# Side-chain swaps in a minibinder against argininosuccinate lyase

The target was argininosuccinate lyase from Erythrobacteraceae.

Target sequence: MSNRTWLGLCAGAALAFTGATGALAQMYEKIMLVNSTGYTIAQIYISPATSDSWEEDVLDWDVLDDGQQFEVDFRRAENTCDWDLKVVYSDGSDAIWHGLDLCEDWHFELFYNARTGDTHLTASS

Starting binder: QPVSDMTDEDRDRIIRAQLAQMDATEPYMTSERSRRLYRRVKRLQRKYKMRYLARLARGAPISEEDNRIFEQILDVYEELMEQVAKEMAQ

Here is the predicted structure of the unmutated complex.
Amino acid sequence: MSNRTWLGLCAGAALAFTGATGALAQMYEKIMLVNSTGYTIAQIYISPATSDSWEEDVLDWDVLDDGQQFEVDFRRAENTCDWDLKVVYSDGSDAIWHGLDLCEDWHFELFYNARTGDTHLTASS
Amino acid sequence: QPVSDMTDEDRDRIIRAQLAQMDATEPYMTSERSRRLYRRVKRLQRKYKMRYLARLARGAPISEEDNRIFEQILDVYEELMEQVAKEMAQ
């Protein structure tokens, strides 16, 4: 299994809370995406749930083959908890998950369920 | 060198070099024009990537359309690098 890292350059800046008493919701600065689907992922998009458009494909010229994992770094990303994920397979088909909680989870594994024809995502920390 | 003479290995090497240079110079892309050119190169590279992956899966040869898209990548990349050079000189 090989690891690859992409440094995210997303619109917006991380917001620092200046409040005196509130608990701060803080997203993980790095997350891990694991491809356990049996298929090659050609594109990965990850964007804040409030965004009206997908951001850059984080794989650029690379692919994420079955059994590989990819680290996404959010150093310049908007600090918010809810994110959407889109993967595009090498045949052009896609799968989308909404409302991933990057304040609670940092490890996301994708599986293909041949019985249902759907990709399943498992979130953990 | 004409694009039609470039192998898939040549094109892979060129795109990887382009991406490395784009990453290194991105902090200096401060104008709307350089940011627009950057997005255009990325879109063309992504379109080319999807065609390349589909072609490899079918065992198909490089087509005239693949050459045209790759030539567009070269042209827009050169325009982007020229614009970035102007912005870095300011």

All complexes described here were modelled, and all binding outcomes were predicted from them rather than measured.

## 1. R16S/Y38W/Y48E

R16S/Y38W/Y48E in the binder greatly weakened predicted binding. In the starting design, our baseline, binder Arg16 and Tyr48 both lay against target Trp61, and Arg16 also formed a salt bridge with target Asp62. Binder Tyr38 only grazed target Glu56. The mutant could not be placed reliably, plausibly because Trp61 lost two partners, though no single swap could be blamed.

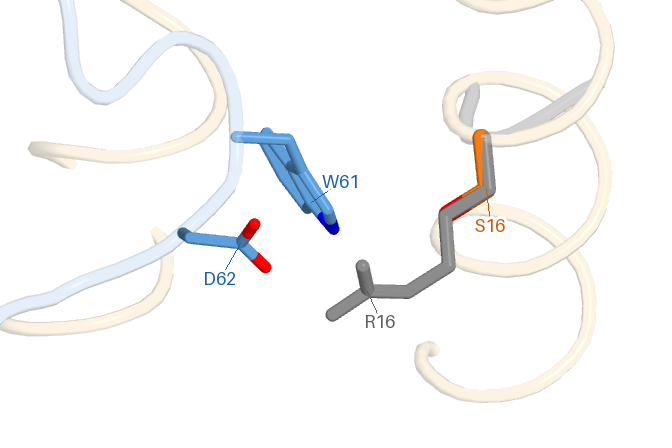
R16S overlaid on the baseline pose, with the old side chain gray, the new one orange, and target Trp61 and Asp62 blue. The close-ups each come from a single predicted structure, whose polar contacts are dashed; the discussion ignores those that don't recur across predictions.

## 2. K49E

The K49E mutant showed sharply reduced binding in the prediction. Binder Lys49, on helix 2, had hydrogen-bonded to the backbone of target Ala42, Asp60 and Asp62, paired with Asp57, and rested against Ala42 and Trp61. Glutamate cannot donate those hydrogen bonds and brings negative charge to an acidic loop, which probably explained why no convincing complex emerged.

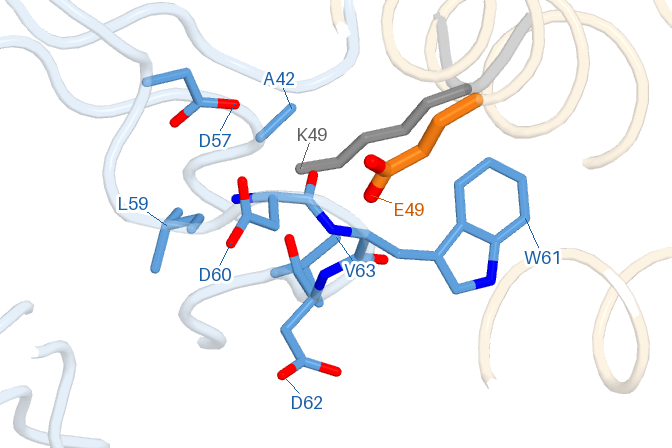
K49E on the baseline pose, with target Ala42, Asp57, Asp60, Trp61 and Asp62.

## 3. K49Y/Y52M

Checked in silico, K49Y/Y52M looked like a severe downgrade. It removed the ammonium group of binder Lys49 along with the ring of binder Tyr52, another neighbour of target Trp61, and the binding mode became uncertain. After K49E, the missing lysine was the likelier cause, but this pair could not establish that.

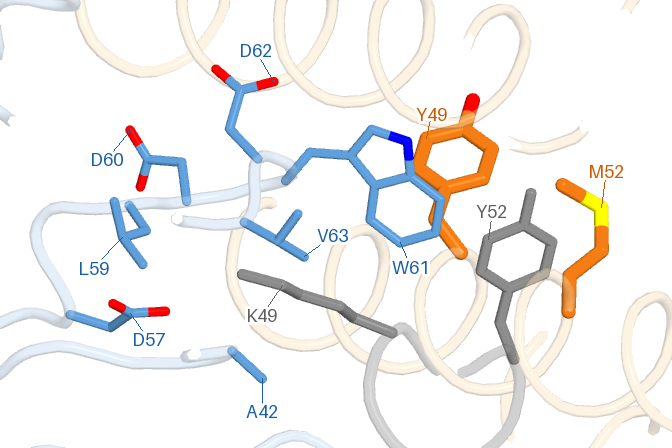
K49Y/Y52M on the baseline pose, with target Ala42, Asp57 and Leu59 through Val63.

## 4. S4E

As for S4E, predicted binding was essentially unaffected. Binder position 4 sat in a loop, where neither serine nor glutamate made lasting contact with the target. The starting design remained the baseline.

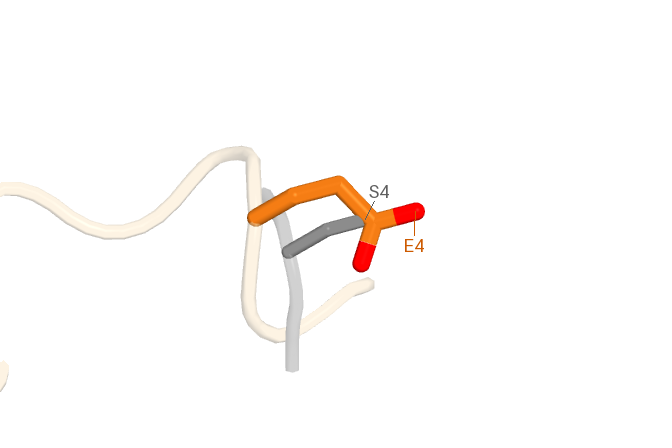
S4E, with no target residue near enough to draw.

## 5. I15N

Next came I15N, which greatly diminished computed binding. Binder Ile15, on helix 1, had offered target Trp61 a hydrophobic surface. Asparagine is similar in size but polar, so the lack of a dependable pose suggested that the indole needed a nonpolar neighbour here.

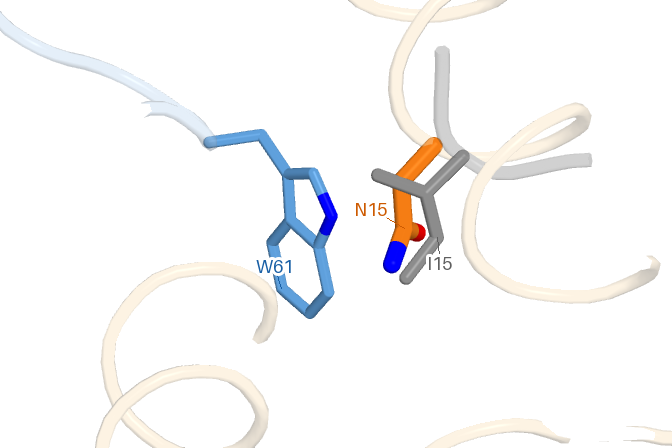
I15N beside target Trp61.

## 6. D12L

Bearing D12L, the binder was predicted to bind far less strongly. Binder Asp12 had made a hydrogen bond to target Trp61, which a leucine side chain cannot do, and the mutant found no well-defined position. The tryptophan apparently needed a polar partner as well as nonpolar cover.

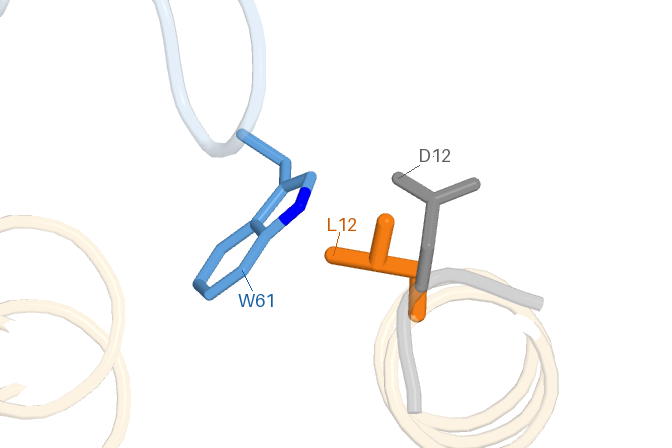
D12L beside target Trp61.

## 7. E26Q

E26Q in the binder strengthened predicted binding, and this mutant became the baseline. Neither glutamate nor glutamine at this helix 1 position touched the target consistently, and the salt bridge from binder Lys49 to target Asp57 disappeared. The contacts therefore did not explain the gain. Less negative charge near an acidic site might have helped, but that was only a guess.

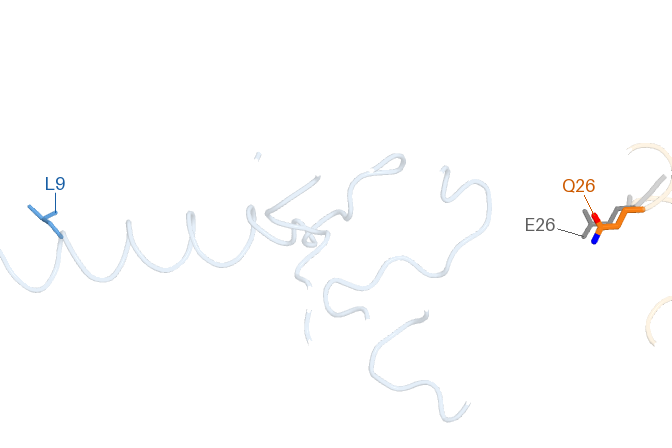
E26Q with target Leu9.

## 8. Y48W/M50G

The Y48W/M50G mutant showed much poorer modelled binding. In the baseline, binder Tyr48 met target Trp61, while binder Met50 lay across target Ala42, Gln43 and Ser90. The mutant gave no trustworthy complex. Tryptophan may have crowded the site, while glycine removed a packing side chain and may have loosened helix 2; either could have been responsible.

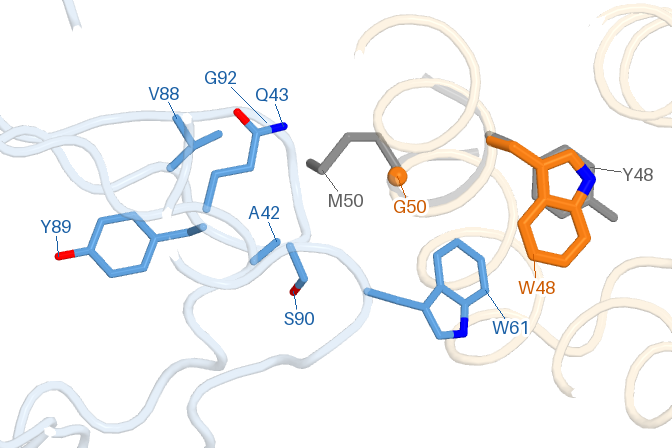
Y48W/M50G on the baseline pose, with target Ala42, Gln43, Trp61 and Ser90.

## 9. K49Y

Checked in silico on its own, K49Y looked like a major step down. Even without its salt bridge, binder Lys49 had still held the backbone of target Ala42, Asp60 and Asp62. With tyrosine there, the binder had no settled placement. Charge reversal was thus not required for the damage, and the site seemed to need a compact, positive group able to donate several hydrogen bonds.

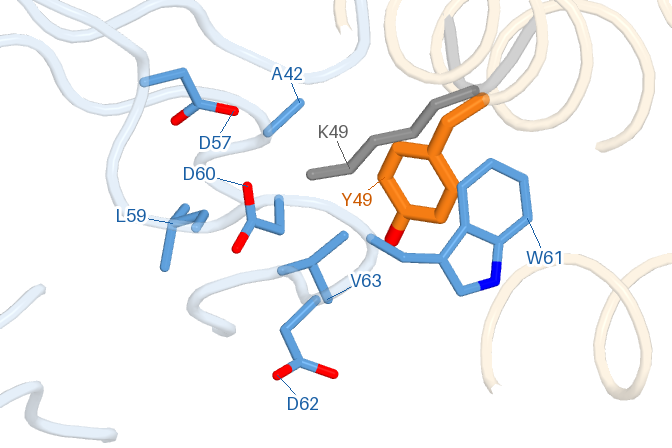
K49Y on the baseline pose, with target Ala42, Asp57, Asp60, Trp61 and Asp62.

## 10. R16G/L53I

With R16G/L53I, predicted binding suffered badly. Binder Ile53 still touched target Val63, as leucine had, but binder Gly16 kept neither the arginine's packing against target Trp61 nor its salt bridge with Asp62. That made R16G the stronger suspect, although it was not tested alone. Elsewhere, binder Met50 lost contact with target Ser90, and binder Lys49 regained its bridge to target Asp57 without rescuing the mutant.

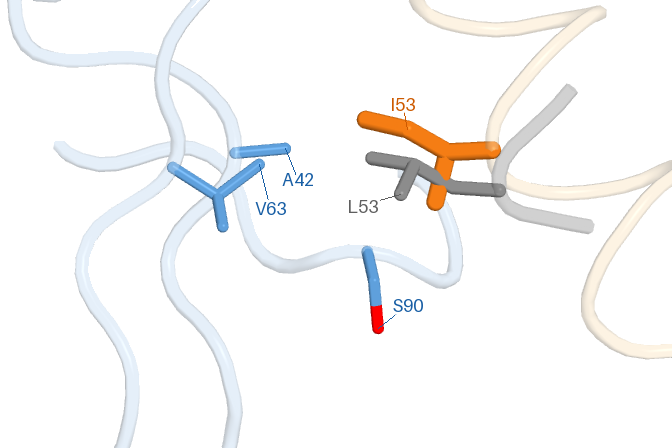
L53I with target Ala42, Val63 and Ser90.

## 11. Y38K/R46V/M50R

Here Y38K/R46V/M50R was examined, and computed binding fell steeply. Binder Arg46 had leaned on target Gln43 and hydrogen-bonded to Tyr45, whereas valine only brushed those residues and Asp57. Binder Arg50 traded the methionine's packing for glancing contact with target Gln43 and Val88, and binder Lys38 made no lasting contact. The hold on the target's strands appeared to have loosened, even though binder Lys49 again paired with target Asp57.

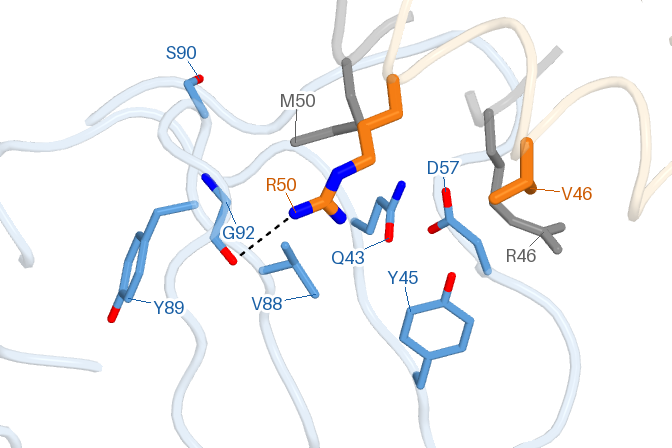
R46V and M50R with target Gln43, Tyr45, Asp57, Val88 and Ser90.

## 12. S4P/P27E/Y52M

Carrying S4P/P27E/Y52M, the binder was expected to bind much more weakly. Of the binder residues replaced, only Tyr52 had steadily touched the target, at Trp61, and the mutant's pose was unresolved. Losing that ring could have mattered, but so could adding a proline to a loop or replacing one in helix 1 with an acid.

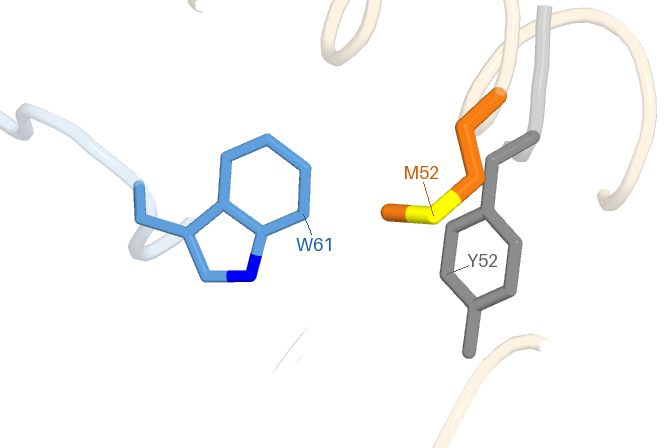
Y52M beside target Trp61.

## 13. L19V/K49I/L53H

L19V/K49I/L53H in the binder severely weakened predicted binding. Binder Leu19 had covered target Asp60 and Trp61, and binder Leu53 had met target Val63. No credible docking remained. Isoleucine could not supply the hydrogen bonds of binder Lys49, probably reason enough, so the mutant said little about either leucine.

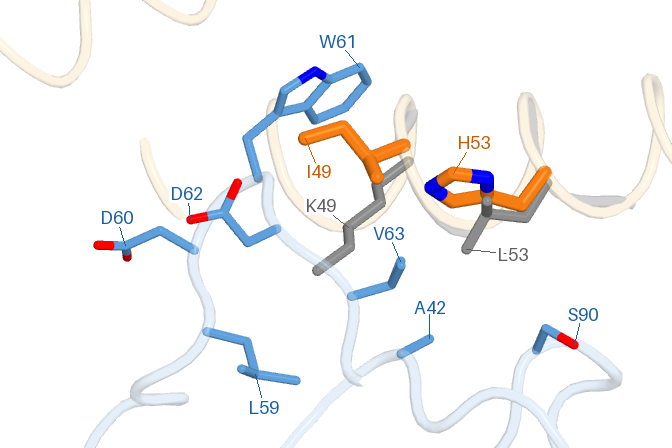
K49I and L53H on the baseline pose, with target Ala42, Leu59 through Val63, and Ser90.

## 14. R16W/Y48L/K49V

The R16W/Y48L/K49V mutant showed a large drop in modelled binding. All three binder positions had bordered target Trp61, and the new complex could not be defined with any assurance. Removing two positive side chains from beside the target's acidic loop was a likely cause, and the effect of Y48L could not be separated from it.

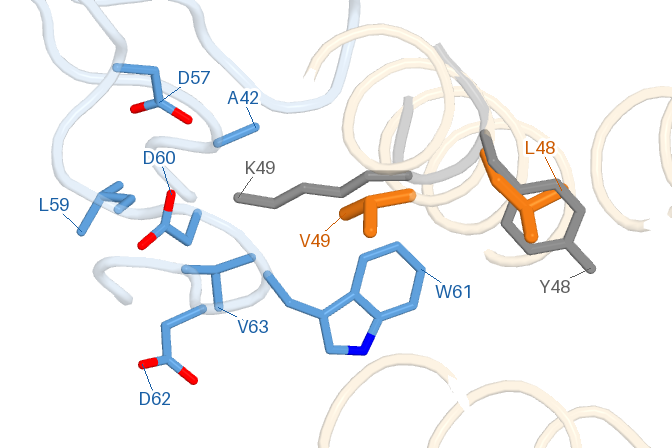
Y48L and K49V on the baseline pose, with target Ala42, Asp57, Asp60, Trp61 and Asp62.

## 15. D12W/I15M/Q45M

In silico, D12W/I15M/Q45M looked like a steep downgrade. Binder Asp12 and Ile15 had engaged target Trp61, which binder Gln45 only skimmed, and the mutant had no reliable bound arrangement. As with D12L, a hydrophobic residue had displaced a hydrogen-bond acceptor, though the methionines may also have contributed.

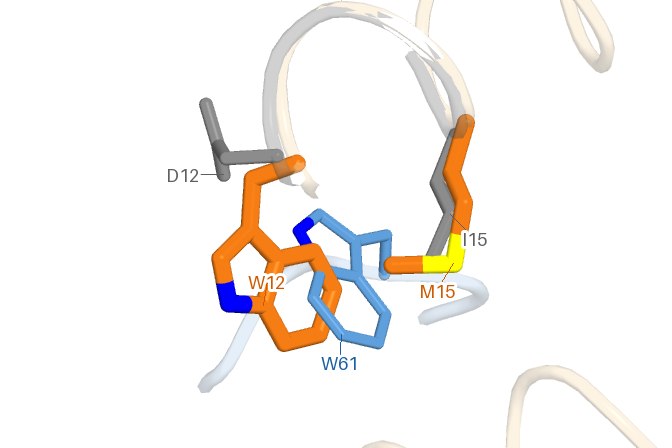
D12W and I15M on the baseline pose, beside target Trp61.

## 16. E32P/R43K/E65D

In the case of E32P/R43K/E65D, predicted binding suffered heavily. None of these binder residues had held a steady target contact, so the contacts did not explain why the pose became uncertain. Proline at position 32 might have disturbed helix 2, while the other swaps were chemically conservative.

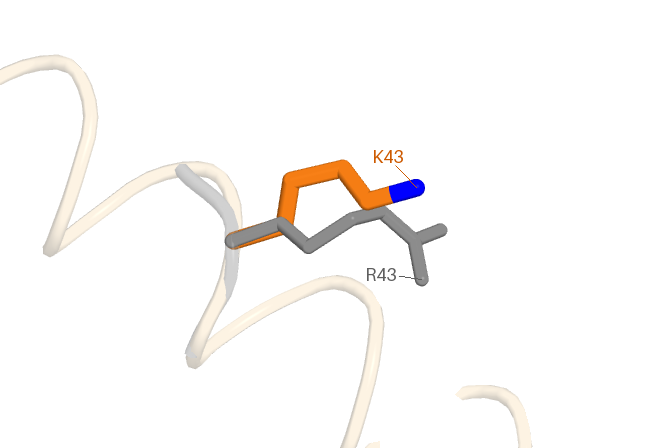
R43K on the baseline pose, with no target residue near enough to draw.

## 17. Y48L/L56K

Y48L/L56K was examined next, and it enhanced computed binding. Both swaps joined E26Q in the baseline. Binder Leu48 still sat against target Trp61, so that position did not require an aromatic ring. Binder Lys49 recovered its salt bridge with target Asp57, while binder Tyr52 lost contact with target Trp61.

Binder position 56 had no steady target partner before or after. Leucine may have fitted the indole better, or the added lysine may have complemented the acidic site from a distance; the pair left that open.

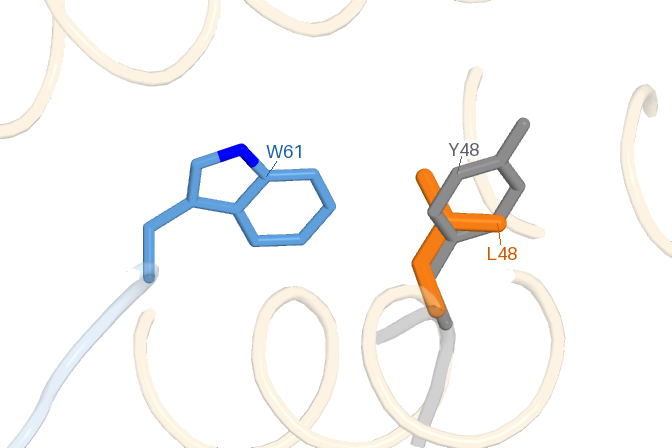
Y48L beside target Trp61.

## 18. F70M

Bearing F70M, the binder was predicted to bind with about the same strength. Neither side chain at this helix 3 position engaged the target consistently, and the baseline stayed as it was.

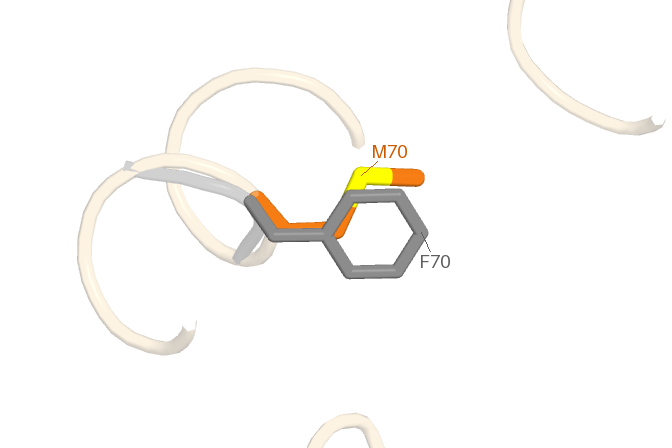
F70M, with no target residue near enough to draw.

## 19. Q26E/R46S/F70M

Q26E/R46S/F70M in the binder strengthened predicted binding, and all three swaps were kept. Binder Ser46 gave up the arginine's hydrogen bond to target Tyr45 but made new ones to Gln43 and Asp57. Valine, in mutant 11, had no hydroxyl with which to do this. The restored binder Glu26 now formed a salt bridge with target Arg75, absent in the starting design.

Neighbouring contacts shifted too. Target Glu56 exchanged its salt bridge with binder Lys42 for one with binder Arg43, and gained contact with binder Arg39. Binder Lys42 settled against target Asp60, and binder Leu53 lost touch with target Ser90. Since F70M alone had been neutral, the gain probably came from R46S, Q26E or their combination.

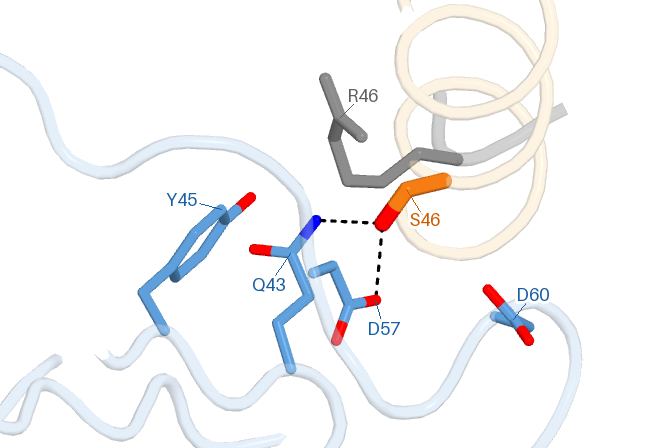
R46S with target Gln43, Tyr45, Asp57 and Asp60.

## The resulting design and what the target wanted

Mutant 19 was the best overall, with far better predicted binding than the start and a confidently modelled interface. With position 26 back to glutamate, its net changes were R46S/Y48L/L56K/F70M.

Final binder: QPVSDMTDEDRDRIIRAQLAQMDATEPYMTSERSRRLYRRVKRLQSKLKMRYLARKARGAPISEEDNRIMEQILDVYEELMEQVAKEMAQ

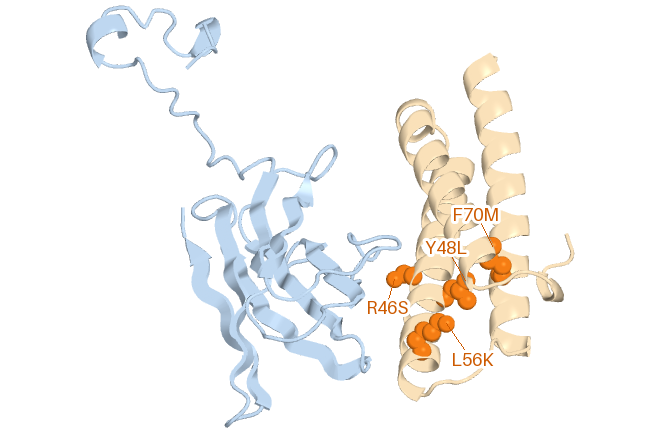
The whole final complex, with the target pale blue, the binder pale orange and the side chains that differ from the start as orange spheres.

The predictions favored a binder that surrounded target Trp61 and complemented its acidic loop. Single swaps made the clearest case for three binder residues: Lys49 to donate hydrogen bonds to the target backbone, Asp12 as the tryptophan's polar partner, and Ile15 as its nonpolar neighbour. The bridge from binder Lys49 to target Asp57 appeared in both better and worse mutants, so it was a poor guide by itself.

Combined swaps gave softer support for binder Arg16 beside target Trp61 and Asp62, leucines at binder positions 19 and 48 around the indole, and hydrophobic binder Met50 and Leu53 against target Ala42, Gln43 and Val63. The best model also used a small hydrogen-bonding residue at binder position 46 and basic helix 2 residues facing target Glu56 and Asp60. The preference at binder position 26 seemed to depend on context.

The predictions disfavored every tested replacement of binder Lys49, a hydrophobic residue at 12 and a polar one at 15. Every combination that removed binder Arg16 or Met50, or introduced glycine or proline into a helix, also fared poorly.